Interviewer: A tryptophan sits in a loop at this site on zebrafish NUDT18, an 8-oxo-dGDP phosphatase. The target's sequence is: MDSQSSILEENLEKILRGEGLEFDSVAEQVDPVTLRKNVCYIVGAVIFNSKEEVLMVQEAKRECYGRWYLPAGRMEECESILEALQREVREEAGIDCQPITLLLVQEQGPRWVRFIFLAEETGGSLKTTAEADDESLQAHWWDRKSPLPLRAHDILSLIDAGLKYRRNPWFPVTQPVDFPCHVVCQRLFLTFISSRADADDRLWLLMSNNNTSHHPRLPIVVSFRTYISKAVSKLIEDCMPSSYISVHIRGILGVQHNGRIPGKTDGICFNTLVLLENTEEGAEIGSPPSLETDCYRWQEVTNQGLKAKIIERIKDGSVLPFQSL

The starting nanobody is: QVQLQESGGGLVQAGGSLRLSCTTSGFTFSYYAFSWFRQAPGEEREFVGAISGSGRYTDYADSVKGRFTISRDNAKNTFYLQMNSLKTEDTAVYYCAKDIFGYSYGLTDSYFDYWGQGTQVTVSS

How should I read the comparisons?

Designer: Structures and binding effects alike are computed, not measured. Each variant is built on the incumbent, the best design so far, and compared with it. Numbering is sequential along each chain; here, residues up to 125 are the binder's and higher ones are the target's.

Interviewer: Rate p.Thr28Gln/p.Phe101Trp/p.Tyr105Phe as a change to binding.

Designer: Beneficial, by prediction, so it becomes the incumbent. In CDR1, Gln28 adds hydrogen bonds to the target's Ser195 and Ile193 backbone. In CDR3, the larger Trp101 extends its packing to Gly251 and Pro321, while Phe105, lacking a hydroxyl, loses the bonds to Asn168. No single substitution can take the credit.

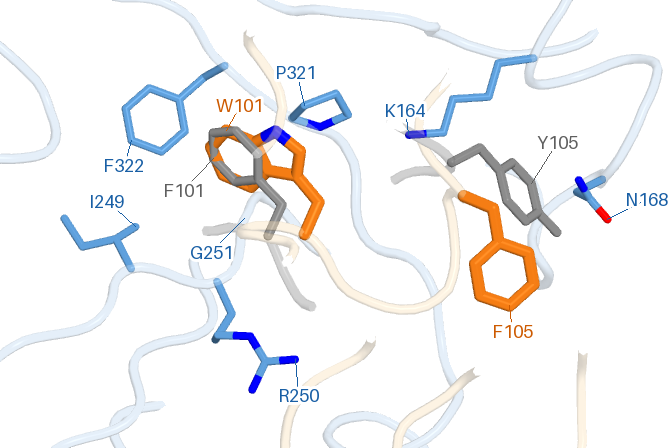
Close-up of p.Phe101Trp/p.Tyr105Phe, with old side chains gray, new ones orange, and target residues including Lys164, Arg250 and Phe322 blue. These views use one predicted model apiece and draw its polar contacts as dashes; the text goes by what most predictions agree on, which may be fewer bonds.

Interviewer: Label p.Gln28Lys/p.Ala33Ser/p.Tyr57Arg as gain, loss or neutral.

Designer: A predicted loss. Lys28 drops the bond to Ile193, and Ser33 only grazes Lys315. In CDR2, Arg57 trades packing against Asp316 for Trp170, while Ser52 and Ser54 each lose a hydrogen bond to Asp316, which may be the cost.

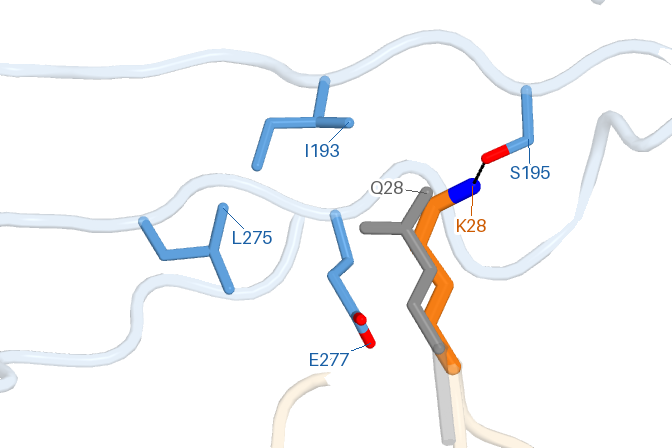
The p.Gln28Lys substitution with target Ile193, Ser195 and Glu277.

Interviewer: Should I worry about p.Tyr57Arg alone?

Designer: Yes, binding is predicted to worsen. Arginine forms a salt bridge with Asp316 and reaches Asn168, Pro169 and Trp170, but the binder's Ser52 loses its hold on Asp316. The new contacts apparently fail to repay that disruption.

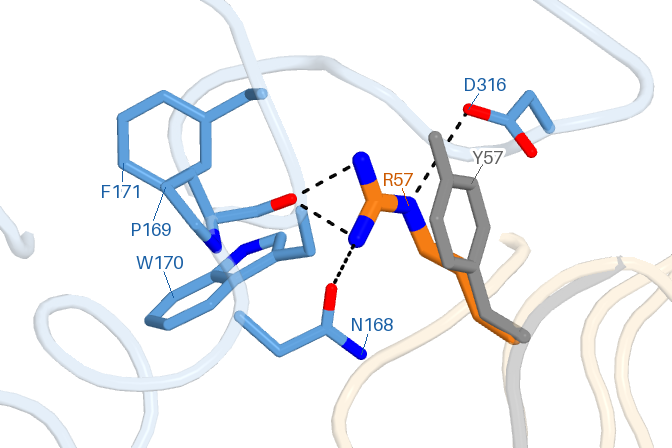
The p.Tyr57Arg substitution near target Trp170 and Asp316, with the old binder laid onto the new pose.

Interviewer: Will the target be bound less tightly after p.Lys98Arg?

Designer: No, more tightly in the model, and this is carried forward. Lysine at this CDR3 position merely brushes His248, whereas arginine forms a salt bridge with Glu277. Its longer reach and broad charged tip probably allow that pairing, which seems to outweigh Gln28 losing contact with the same glutamate.

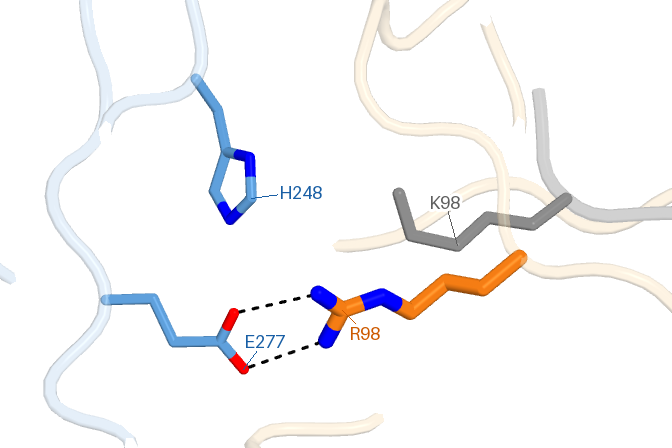
The p.Lys98Arg substitution with target His248 and Glu277.

Interviewer: Does p.Gln28Lys/p.Tyr57Arg/p.Trp101Phe bind more strongly than the incumbent?

Designer: No, predicted binding is about equal, so the incumbent stays. Lys28 pairs with Asp201 and Arg57 lies against Trp170, but the smaller Phe101 loses Ile249, and two serine bonds to Asp316 disappear. Gains and losses may cancel.

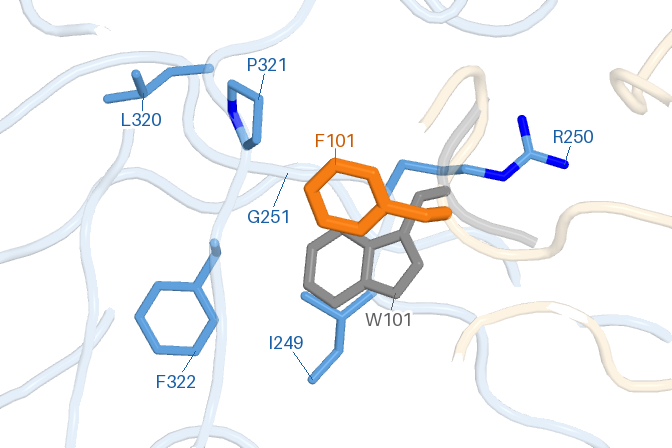
The p.Trp101Phe substitution with target Ile249, Arg250, Pro321 and Phe322.

Interviewer: How would you rate p.Gln28Lys by itself?

Designer: Most likely neutral, by prediction. Lysine rests along the target's Ile193, Ser194 and Ser195 without glutamine's two hydrogen bonds, so packing may compensate. Gln28 stays.

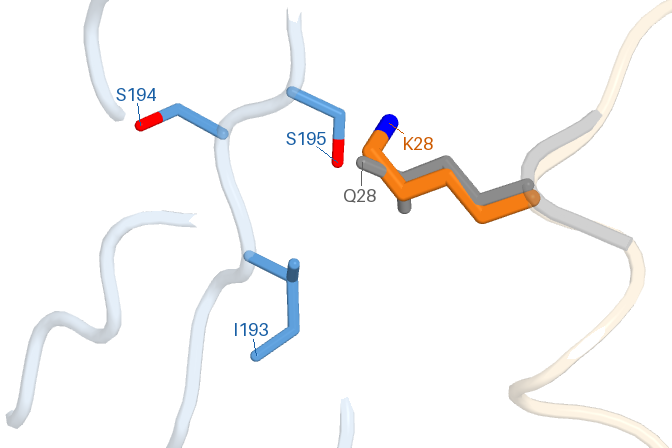
The p.Gln28Lys substitution with target Ile193, Ser194 and Ser195.

Interviewer: Gain, loss or neutral for p.Asp59Tyr/p.Trp101Phe/p.Phe105Tyr?

Designer: Neutral as modelled, and not kept. In CDR2, Tyr59 exchanges a salt bridge with Arg167 for packing against Lys164 and Asn168. Phe101 covers less of the target, while Tyr105 adds contact with Trp170 and a bond to the Asn168 backbone. It looks like an even trade.

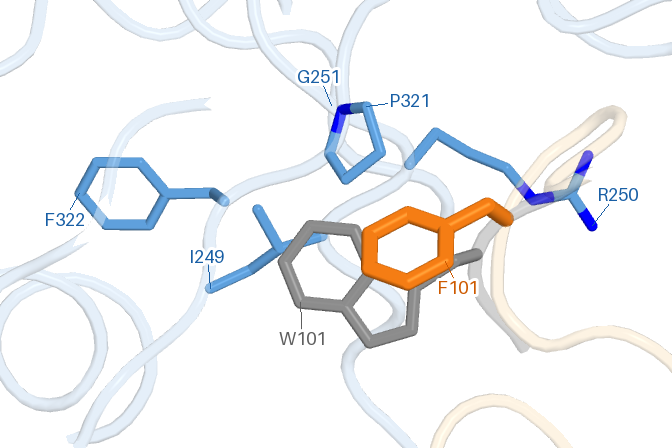
The p.Trp101Phe substitution with target Arg250, Gly251, Pro321 and Phe322.

Interviewer: Is p.Tyr57Arg/p.Phe105Tyr any cause for concern?

Designer: No, it is expected to leave binding alone, and the incumbent stands. Both new side chains meet Trp170, and Tyr105 also lies against Ala161 and Lys164 on a target helix. Ser52 and Ser54 again lose bonds to Asp316, perhaps offsetting this.

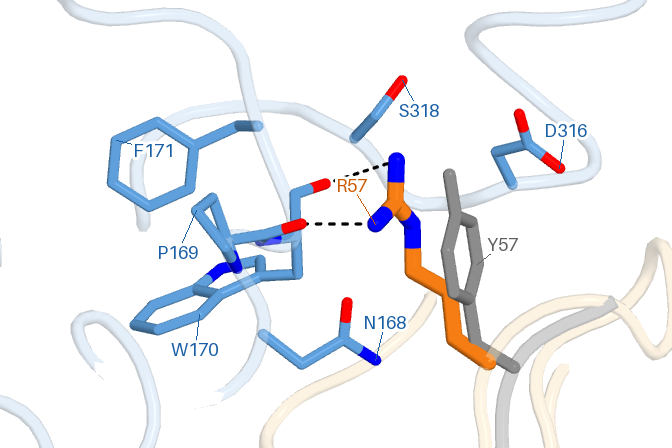
The p.Tyr57Arg substitution with target Pro169, Trp170 and Asp316.

Interviewer: Will the target be held less tightly after p.Ile100Tyr?

Designer: Yes, less tightly, the prediction says, so Ile100 remains in CDR3. With tyrosine, the backbone hydrogen bond moves from Arg250 to His248, and neighbouring Trp101 also loses Arg250. The bulky ring may shift the loop along this target strand.

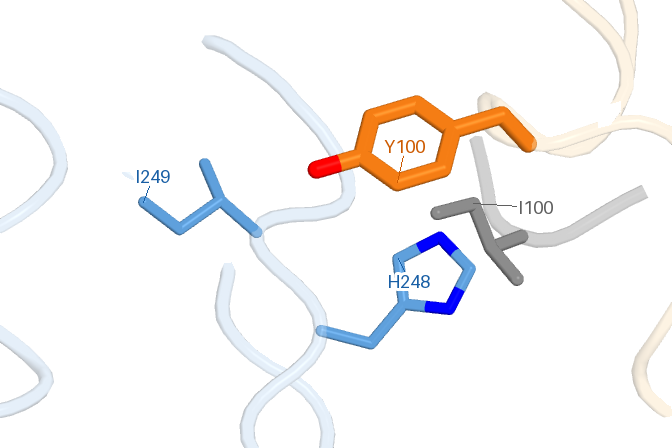
The p.Ile100Tyr substitution with target His248 and Ile249.

Interviewer: Does p.Tyr57Arg/p.Lys65Glu/p.Asp109Glu bring stronger binding?

Designer: Yes, slightly stronger in the model, making it the incumbent. Arg57 engages Trp170 and the Pro169 backbone, and Asp59 switches its salt bridge from Arg167 to Lys164. Neither glutamate makes lasting contact, but replacing framework Lys65 removes a positive charge near the target's Arg167. Reduced repulsion is plausible, though no variant isolates it.

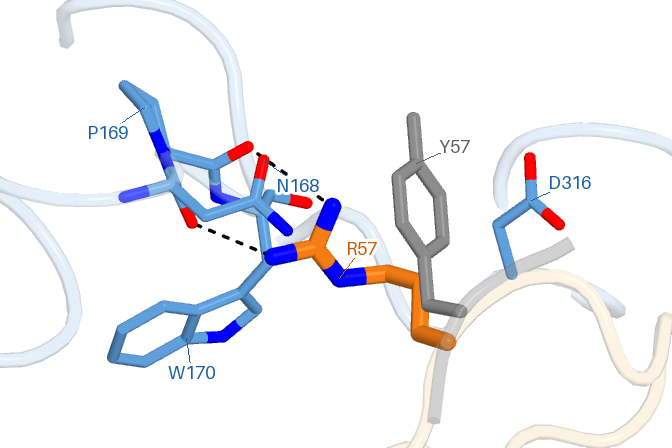
The p.Tyr57Arg substitution with target Asn168, Pro169, Trp170 and Asp316.

Interviewer: Rate p.Ala33Ser/p.Phe34Met/p.Ser110Glu.

Designer: Neutral, by prediction, and not adopted. None of the old side chains holds the target steadily. Ser33 just skims Lys315, Glu110 skims Gln323, and Met34 has no stable partner, so the interface changes little.

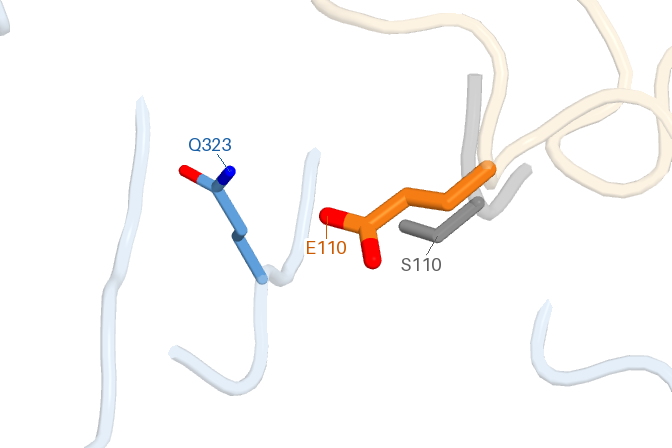
The p.Ser110Glu substitution with target Gln323.

Interviewer: Which label fits p.Gln28Lys/p.Phe34Met/p.Phe105Tyr: gain, loss or neutral?

Designer: Neutral as computed, leaving the incumbent in place. Tyr105 keeps the ring's packing and adds a bond to the Ala161 backbone, while Lys28 gives up glutamine's hydrogen bonds. Met34 again contributes no lasting contact.

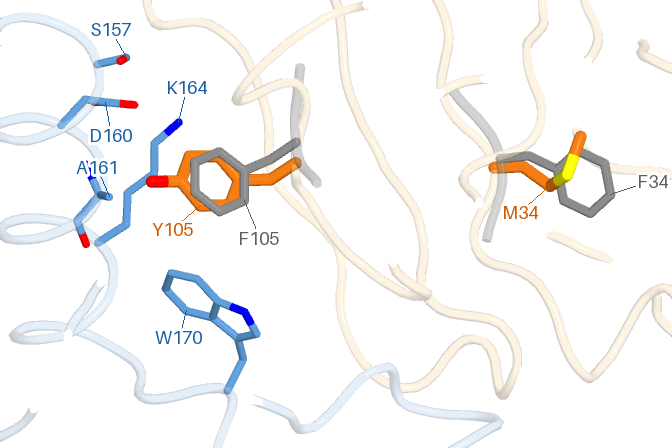
The p.Phe34Met/p.Phe105Tyr substitutions with target Ala161, Lys164 and Trp170.

Interviewer: Should I worry about p.Gln28Lys alone on this incumbent?

Designer: No, modelled binding hardly moves. Lysine keeps the Ser195 bond and swaps the Ile193 contacts for a salt bridge with Asp201, seemingly a fair exchange. Glutamine is retained.

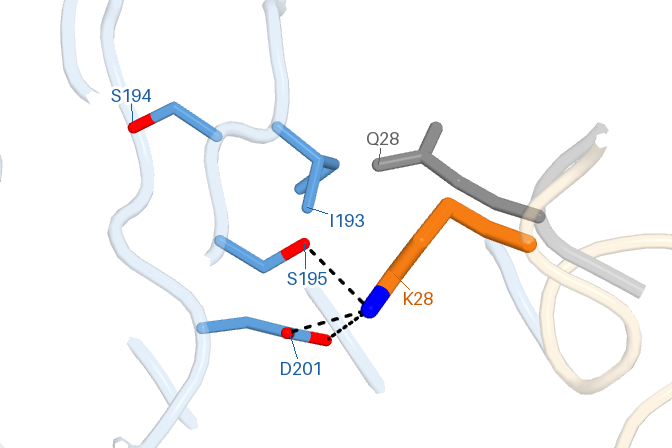
The p.Gln28Lys substitution with target Ile193, Ser195 and Asp201.

Interviewer: Will binding be looser after p.Gln28Tyr/p.Trp101Leu?

Designer: No, about equally tight by prediction, so neither is kept. Tyr28 spreads over Ile193, Ser194, Ser195 and Ile285, while Leu101 contacts Arg250 in place of Pro321 and Phe322. One may compensate for the other, or both positions may be tolerant.

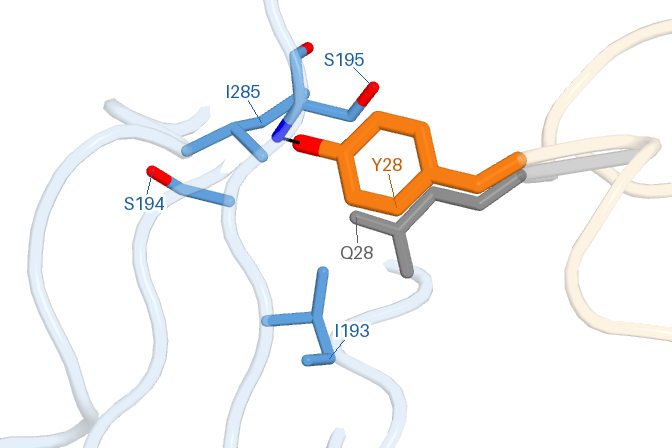
The p.Gln28Tyr substitution with target Ile193, Ser195 and Ile285.

Interviewer: Does p.Gln28Lys/p.Ala33Ser/p.Phe105Tyr strengthen binding?

Designer: No, predicted binding weakens. Lys28 trades its Ile193 backbone bond for pairing with Asp201, Ser33 finds no steady partner, and Tyr105 packs as phenylalanine does. The binder's Tyr32 loses His248 and Ser52 loses Asp316, which may matter, but the substituted residues' contacts don't explain the decline.

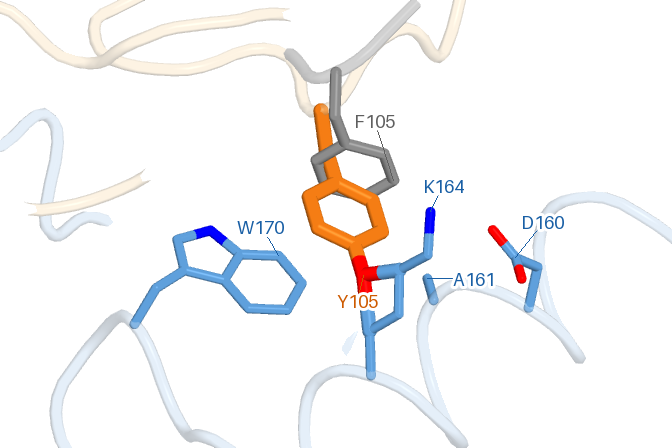
The p.Phe105Tyr substitution with target Ala161, Lys164 and Trp170.

Interviewer: Which design comes out best overall?

Designer: The one carrying p.Thr28Gln/p.Tyr57Arg/p.Lys65Glu/p.Lys98Arg/p.Phe101Trp/p.Tyr105Phe/p.Asp109Glu. It is predicted to bind far better than the start, with a confidently modelled interface. Its sequence is: QVQLQESGGGLVQAGGSLRLSCTTSGFQFSYYAFSWFRQAPGEEREFVGAISGSGRRTDYADSVEGRFTISRDNAKNTFYLQMNSLKTEDTAVYYCARDIWGYSFGLTESYFDYWGQGTQVTVSS

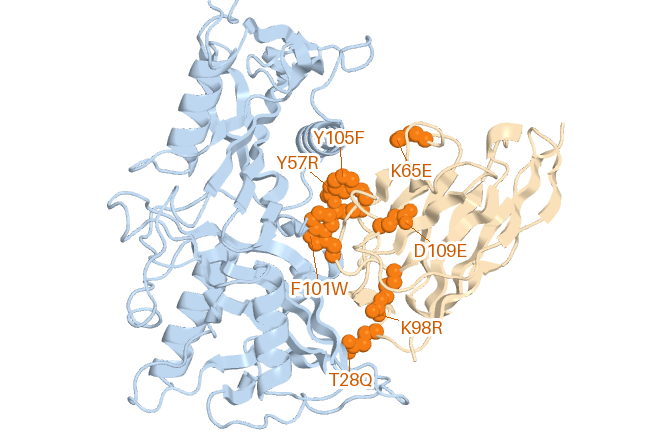
The whole final complex, with the target pale blue, the binder pale orange, and side chains that differ from the start as orange spheres.

Interviewer: So what does this target want from a binder?

Designer: The predictions favor arginine at 98 to pair with the target's Glu277, and isoleucine at 100, its backbone bonded to Arg250. They favor an aromatic ring at 105 against Ala161, Lys164 and Trp170, and a hydrophobic side chain at 101, not necessarily tryptophan. Position 28 accepts glutamine or lysine beside Ile193 and Ser195.

Unchanged binder residues carry much of the modelled interface: Tyr31 packs among Ile193, Ile311 and Ile314, Tyr32 meets His248, and Ser52, Gly53, Ser54 and Arg56 hold the helix bearing Glu312, Lys315 and Asp316.

The predictions argue against tyrosine at 100 and against introducing Arg57 alone. That arginine features in a slight gain only alongside Glu65 and Glu109, which suggests also avoiding positive charge near the target's Arg167.